Mutating a minibinder against a Thermoprotei transcription elongation factor

The target is a transcription elongation factor from Thermoprotei, possibly just one domain of it.

Target sequence: MGRRKKRRKIQKRVVRIPSVFQCPNCGSVSLSVEFSKADEPGYKTARISCGRCGLRAEYPSPVPDLYQAVDVYNKFIDLFEEGRIQVTFEKPSTGEGAAEEAGESGEGS

Starting binder: DVDELEILEIQFEIQIEIKKEKLKQYRNGDEYYELKELYKQNKKQLKRFKRIIRRMKRRLKDNN

Predicted complex (target, then binder):
Amino acid sequence: MGRRKKRRKIQKRVVRIPSVFQCPNCGSVSLSVEFSKADEPGYKTARISCGRCGLRAEYPSPVPDLYQAVDVYNKFIDLFEEGRIQVTFEKPSTGEGAAEEAGESGEGS
Amino acid sequence: DVDELEILEIQFEIQIEIKKEKLKQYRNGDEYYELKELYKQNKKQLKRFKRIIRRMKRRLKDNN
Repeated sequence: MGRRKKRRKIQKRVVRIPSVFQCPNCGSVSLSVEFSKADEPGYKTARISCGRCGLRAEYPSPVPDLYQAVDVYNKFIDLFEEGRIQVTFEKPSTGEGAAEEAGESGEGS
Repeated sequence: DVDELEILEIQFEIQIEIKKEKLKQYRNGDEYYELKELYKQNKKQLKRFKRIIRRMKRRLKDNN
């Protein structure tokens, strides 16, 4: 019983860190951030998508390579709460739908 | 689910530690300050996230 309680904070396990976050629209842990190469070296573009409700958004500017998925998520949450980012909704299963023009409500007649 | 949110909390804590280590490596002006700002934002969001988890745990207690 007289064991010293020694904890090493550096106990680093091989962790499968999920790249999914809590969606601010539906509340499920199914929001992911995808990166793609930007034209400018040292930068990448980020797209946000939810696998549950189908929310999609594109982060408004390329981010430096030092950004991680969590960094984009944190900034996206702030923008979403302030209403400063446009989001769209697509079916989650086969979301490579042709370019869906958003909200063409132009009725000529 | 509280379990999923606790996993996310751990993920945020890990990311904060990673940035803390990177801050020691970056000595150039613009990248250092950008990383420092990201670090501060991560800590702010973790604090907010912990509050949400605490609120949800109270909710589950009332339901069970």

All structures and outcomes here are computed, so each verdict reflects a prediction and not an experiment.

The first design, E4D+Q11N+F49L+L60M, comes out ahead in the prediction and becomes the baseline. On the binder's first helix, Q11 rests against target I17, while the shorter N11 contacts target P18 and hydrogen bonds to its backbone. D4 keeps the contact E4 has with target V29, and L49 and M60, on the second helix, have no lasting target partner. The hydrogen bond may explain the gain, but no mutation is tested alone.

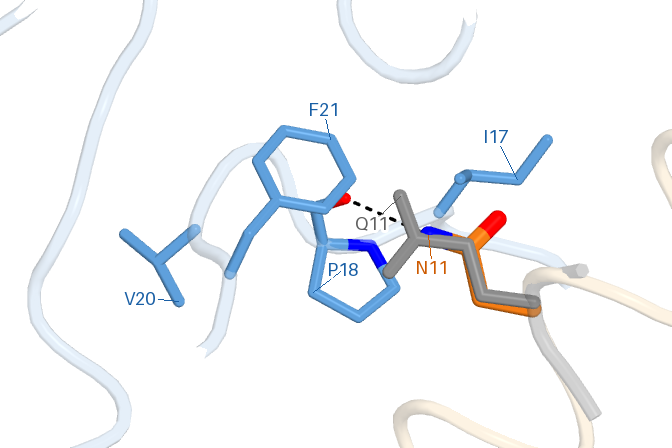
Q11N near target I17 and P18, with the old side chain in gray, the new one in orange and target residues in blue. The close-ups each come from a single predicted structure, whose polar contacts are dashed; the text goes by what most predictions agree on, which may be fewer bonds.

L5T is less likely to bind, by the model, so L5 stays. This first-helix leucine lies against target Q22. A smaller, more polar threonine may cover that surface poorly, though the model cannot place the variant reliably enough to tell.

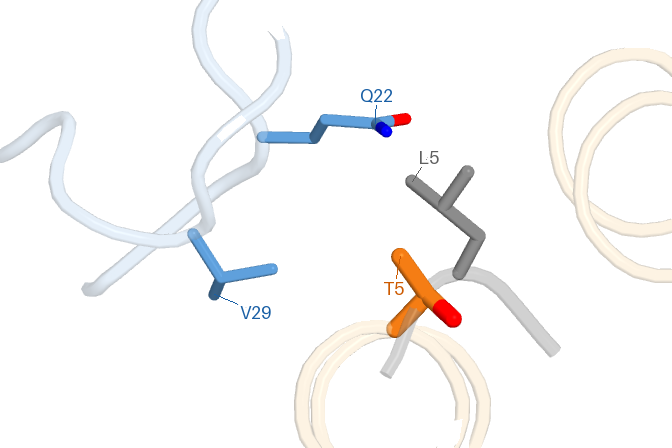
L5T beside target Q22 and V29.

With Q15W+E37D, the modelled interaction gets stronger, and both mutations are kept. In the first helix, Q15 contacts only target V70, whereas W15 spans target I17, S19, F21 and V70. Binder K19 also gains a hydrogen bond to target Q68. D37, on the second helix, only grazes target K75, so the broad indole ring covering a mostly hydrophobic patch is the likelier contributor.

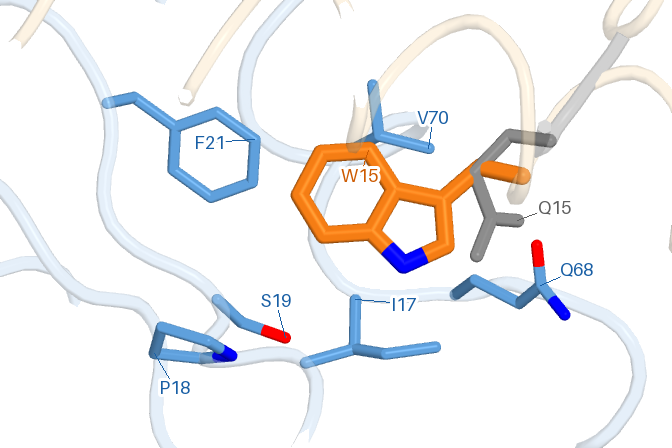
Q15W among target I17, S19, F21 and V70.

N11W+W15M+I18T+Q41D comes out behind in the prediction and is dropped. W11 reaches target V15, R16 and P18, and D41 on the second helix forms a salt bridge with target K75. However, M15 holds only target I17 and V70, giving up S19 and F21, and T18 loses a faint contact with target Q68. Thinner coverage at position 15 may outweigh the additions.

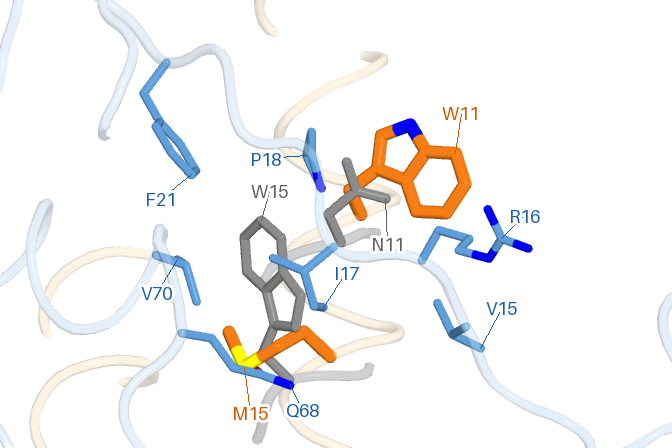
W15M+N11W with target V15, R16, I17, P18 and V70.

E31R+L38N+N42D+K43V is expected to hurt badly, so the baseline stands. Along the baseline's second helix, E31 meets target L66, L38 sits against target Y67 and D71, and N42 contacts target V70 and hydrogen bonds to N74. K43 has no regular partner. The variant's placement is uncertain, but N38 removes hydrophobic surface and D42 would put a negative charge near target D71, both plausible costs.

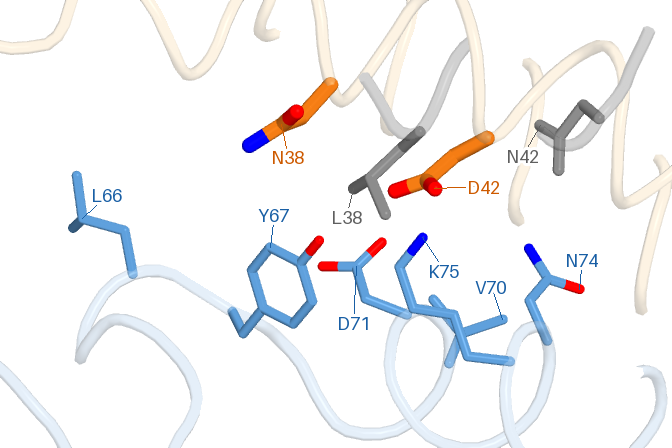
L38N+N42D near target Y67, V70, D71 and N74.

L8Y+W15F+K19R+E31V is far less likely to bind, by the model, and is discarded. It alters the contacts of L8 with target F21, W15 with its hydrophobic patch and E31 with target L66. It also replaces K19, which hydrogen bonds to target Q68 and forms a salt bridge with D71. Phenylalanine stays aromatic and arginine stays positive, but their shapes differ from the originals. Without a dependable structure, the cause remains open.

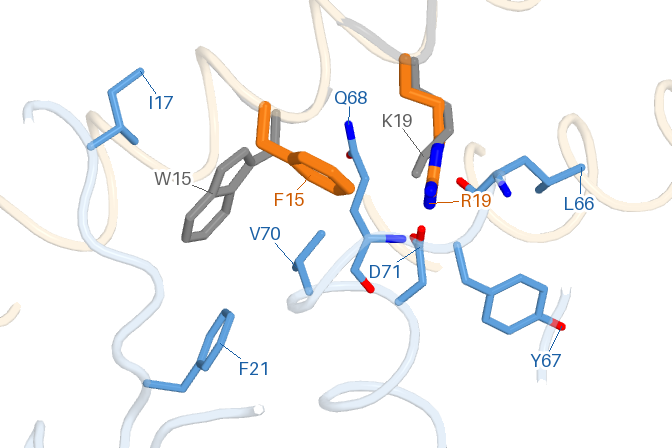
W15F+K19R laid onto the earlier design's pose, near target I17, F21, Q68 and D71.

F12W makes the modelled interaction weaker, so F12 remains. From this first-helix position, either ring touches target F21, V70 and Y73, and elsewhere binder E34 simply takes over from E31 at target L66. The contacts do not explain the loss, although the larger ring may fit less comfortably.

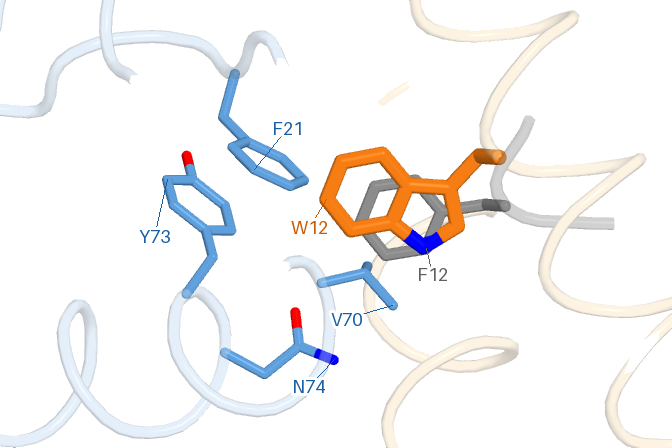
F12W against target F21, V70 and Y73.

I14L+I18T+L38F+Q41T falls far behind in the prediction and is not kept. In the baseline, I14 leans on target I17 and L38 on target Y67 and D71, while I18 and Q41 only skim the target. The variant has no trustworthy placement, so crowding by the bulkier F38 is just one possibility.

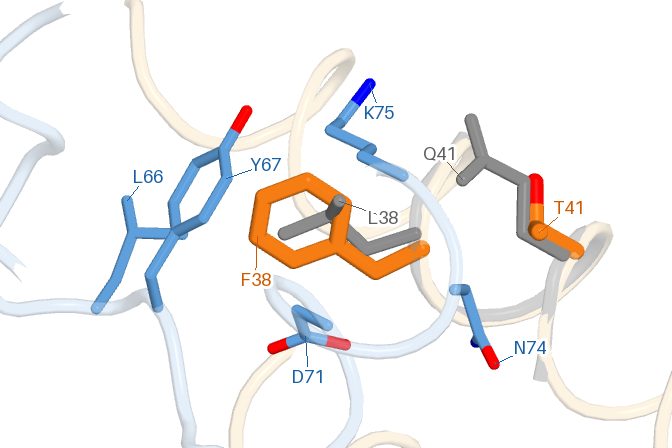
L38F+Q41T laid onto the earlier design's pose, near target Y67, D71, N74 and K75.

For L5V+I14L+W15F+E34D, the modelled interaction gets much weaker, and the baseline is unchanged. All four original residues touch the target: L5 at Q22 and V29, I14 at I17, W15 across its patch, and E34 through a hydrogen bond to Y67. Three replacements are smaller and might fall short of those partners, but the new contacts cannot be resolved.

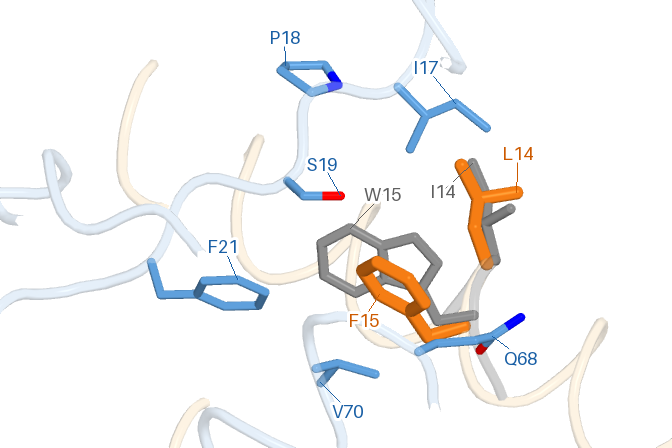
W15F+I14L laid onto the earlier design's pose, near target I17, S19, F21 and V70.

F12W+D37K is expected to hurt and is set aside. W12 keeps target V70 and Y73 but here loses F21, and K37 lacks the slight contact D37 has with target K75. Binder N11 and I14 also shift from target I17 to P18. Since F12W is unfavorable alone, the charge reversal need not be responsible.

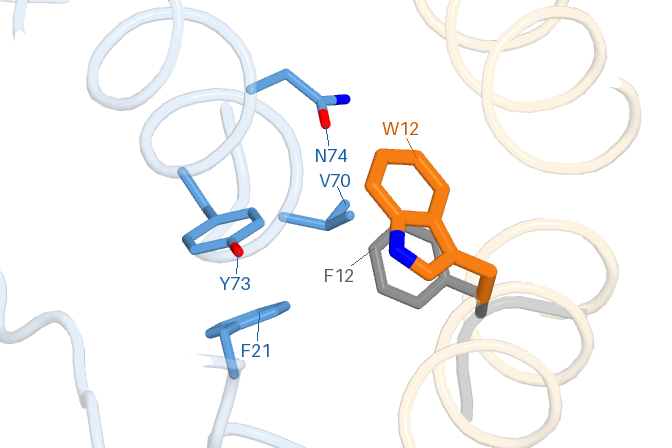
F12W with target F21, V70, Y73 and N74.

By the model, L8R+Q41W is much less likely to bind, and neither mutation is retained. L8 normally sits against target F21, where a charged arginine would be a poor chemical match. W41 adds considerable bulk where glutamine just brushes target N74 and K75. Either could matter, as the model finds no convincing arrangement for this complex.

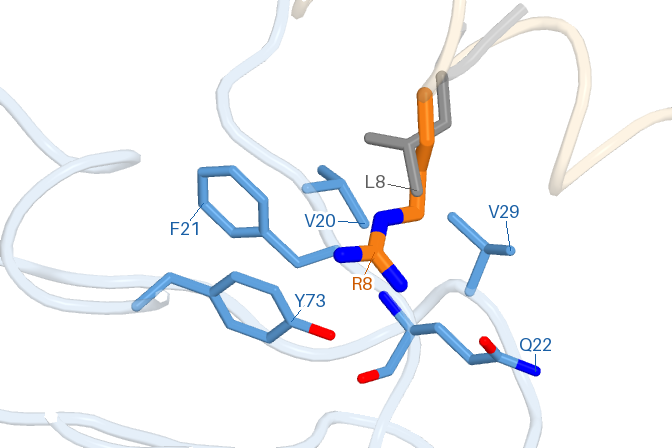
L8R laid onto the earlier design's pose, near target F21, Q22 and V29.

Q41D+Q45M is expected to help and becomes the baseline. D41 turns a marginal contact into a salt bridge with target K75. One turn along the second helix, Q45 touches only target N74, while M45 extends over Y73, N74 and I77. An acid facing a lysine and a flexible nonpolar chain facing an isoleucine both make chemical sense, though their contributions are not separated.

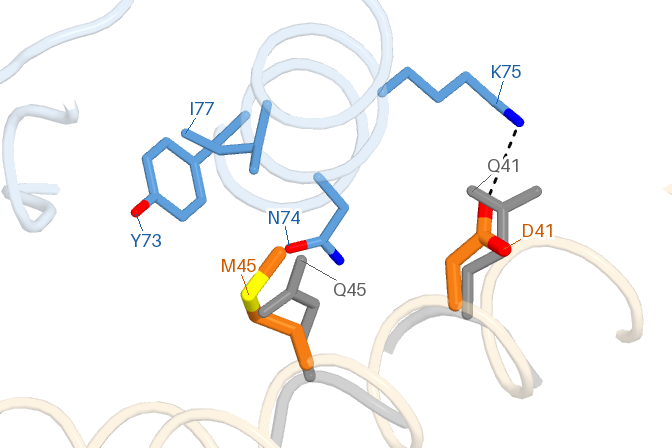
Q45M+Q41D facing target Y73, N74, K75 and I77.

L8F comes out far behind in the prediction, so leucine stays. L8 contacts only target F21, whereas F8 touches V20, F21, Q22, V29 and Y73 on the target. Meanwhile binder L5, N11 and F12 lose target V29, I17 and F21, respectively. The larger ring seems to make room at its neighbors' expense, so more contacts at one position need not mean a better fit.

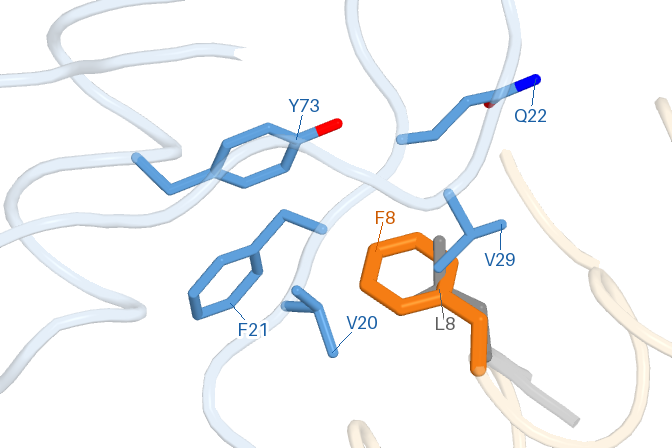
L8F among target V20, F21, Q22, V29 and Y73.

K19H+L38N+M45Y+R48N weakens the modelled interaction sharply and is rejected. The baseline has salt bridges from K19 to target D71 and from R48 to target E81, which a mostly neutral histidine and an asparagine are unlikely to replace. The nonpolar contacts of L38 with target Y67 and M45 with target I77 are also at risk. These are inferences, because the variant's binding geometry is uncertain.

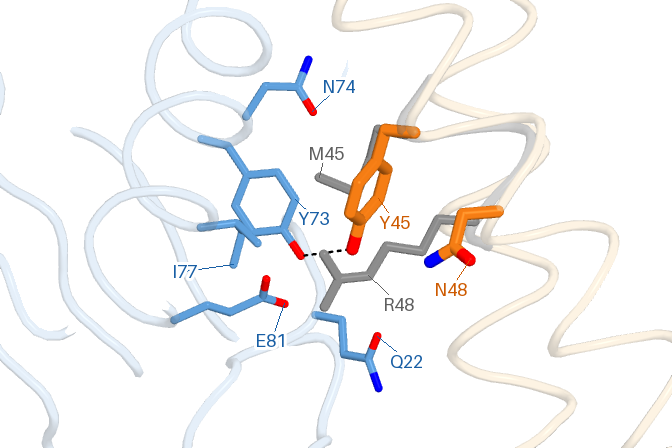
M45Y+R48N near target Y73, N74, I77 and E81.

D4F+I14M+K22G+M45F is expected to hurt greatly, leaving the baseline as it is. Originally, D4 meets target V29, I14 meets target I17, K22 lightly touches target Q68, and M45 covers target Y73, N74 and I77. Rigid rings may fit poorly at positions 4 and 45, and glycine may loosen the first helix, but there is no reliable complex to check this against.

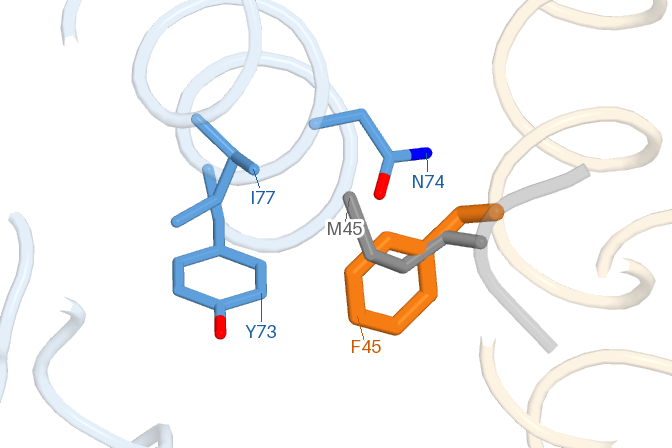
M45F beside target Y73, N74 and I77.

I10R+I18Q+R27G+K44R is more likely to bind, by the model, and all four mutations carry forward. Where K44 has no stable partner, R44 on the second helix forms a salt bridge with target D78. Q18 grazes target Q68, while R10 and the loop residue G27 stay clear of the target. Binder K19 regains a hydrogen bond to target Q68, and N42 switches its hydrogen bond from target N74 to D71. The salt bridge is an appealing explanation, but it is not isolated.

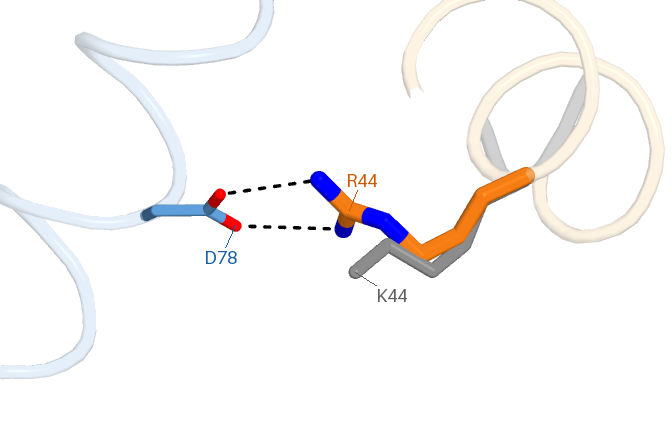
K44R opposite target D78.

I52Q strengthens the modelled interaction and joins the baseline. Late in the second helix, I52 hardly reaches target Q22, while Q52 hydrogen bonds to it. This gain belongs to a single mutation, probably because an amide can pair with the target's amide as a hydrocarbon cannot.

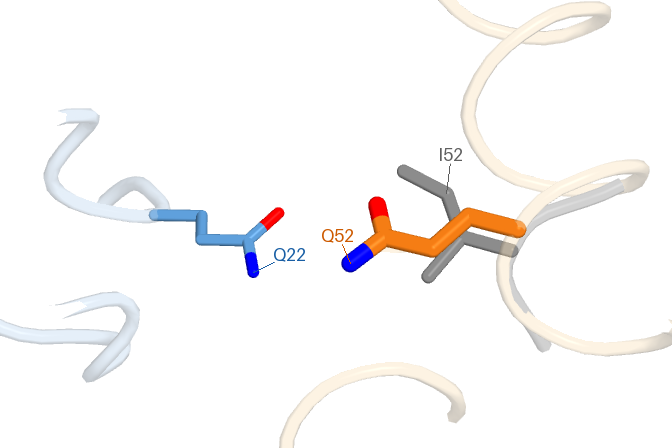
I52Q next to target Q22.

D41Y comes out behind in the prediction, so D41 is retained. Tyrosine lies against target N74 and K75 and hydrogen bonds to D78, but it gives up the salt bridge with K75. Binder N42 also moves its hydrogen bond from target D71 back to N74. The charge pair appears to be worth more here than the extra surface.

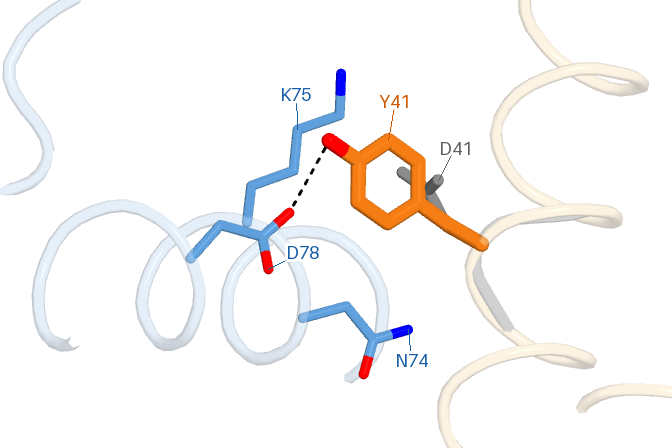
D41Y with target N74, K75 and D78.

I7A+E34I leaves the modelled interaction about the same, and the baseline holds. Position 7 has no persistent target contact with either side chain. I34 trades the glutamate's contact and hydrogen bond with target Y67 for a nonpolar contact with target L66, which may roughly compensate.

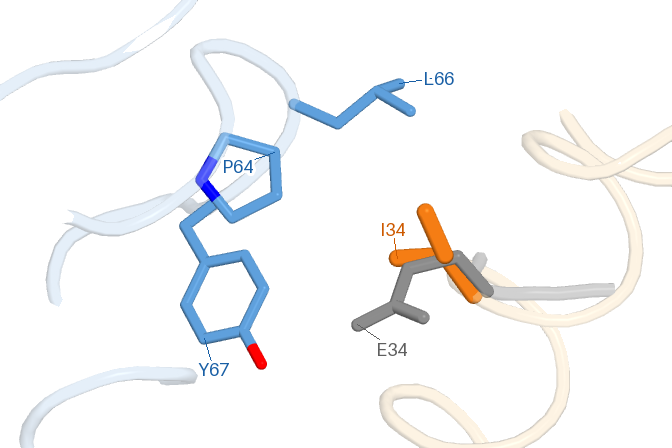
E34I near target P64, L66 and Y67.

The best design overall is the baseline reached with I52Q, which comes out far ahead of the start in the prediction and has a confidently modelled interface. It carries E4D+I10R+Q11N+Q15W+I18Q+R27G+E37D+Q41D+K44R+Q45M+F49L+I52Q+L60M.

Final binder: DVDDLEILERNFEIWIEQKKEKLKQYGNGDEYYELKDLYKDNKRMLKRLKRQIRRMKRRMKDNN

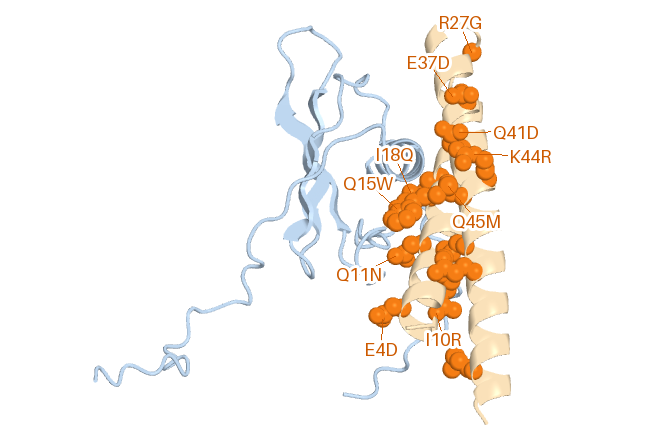
The whole final complex, with the target in pale blue, the binder in pale orange and side chains that differ from the start as orange spheres.

The predictions favor a first helix with closely fitted hydrophobic side chains facing target I17, F21, V70 and Y73. That means leucine at binder position 8, phenylalanine at 12, isoleucine at 14 and tryptophan at 15, with leucine at 5 beside target Q22. Single mutations support the choices at 5, 8 and 12, while the evidence at 14 and 15 comes from combinations.

Around that patch, they favor complementary charges: binder K19 with target D71, D41 with target K75, R44 with target D78 and R48 with target E81. Binder L38 and M45 supply nonpolar contact with target Y67 and I77, and the amides N42 and Q52 hydrogen bond to target D71 and Q22. Binder positions 7 and 34 appear more tolerant.

The predictions argue against larger rings at binder positions 8 and 12, threonine at 5 and tyrosine in place of the acid at 41. Every design that replaces W15, K19 or L38 also falls behind, although always alongside other mutations, so those residues are safest left in place.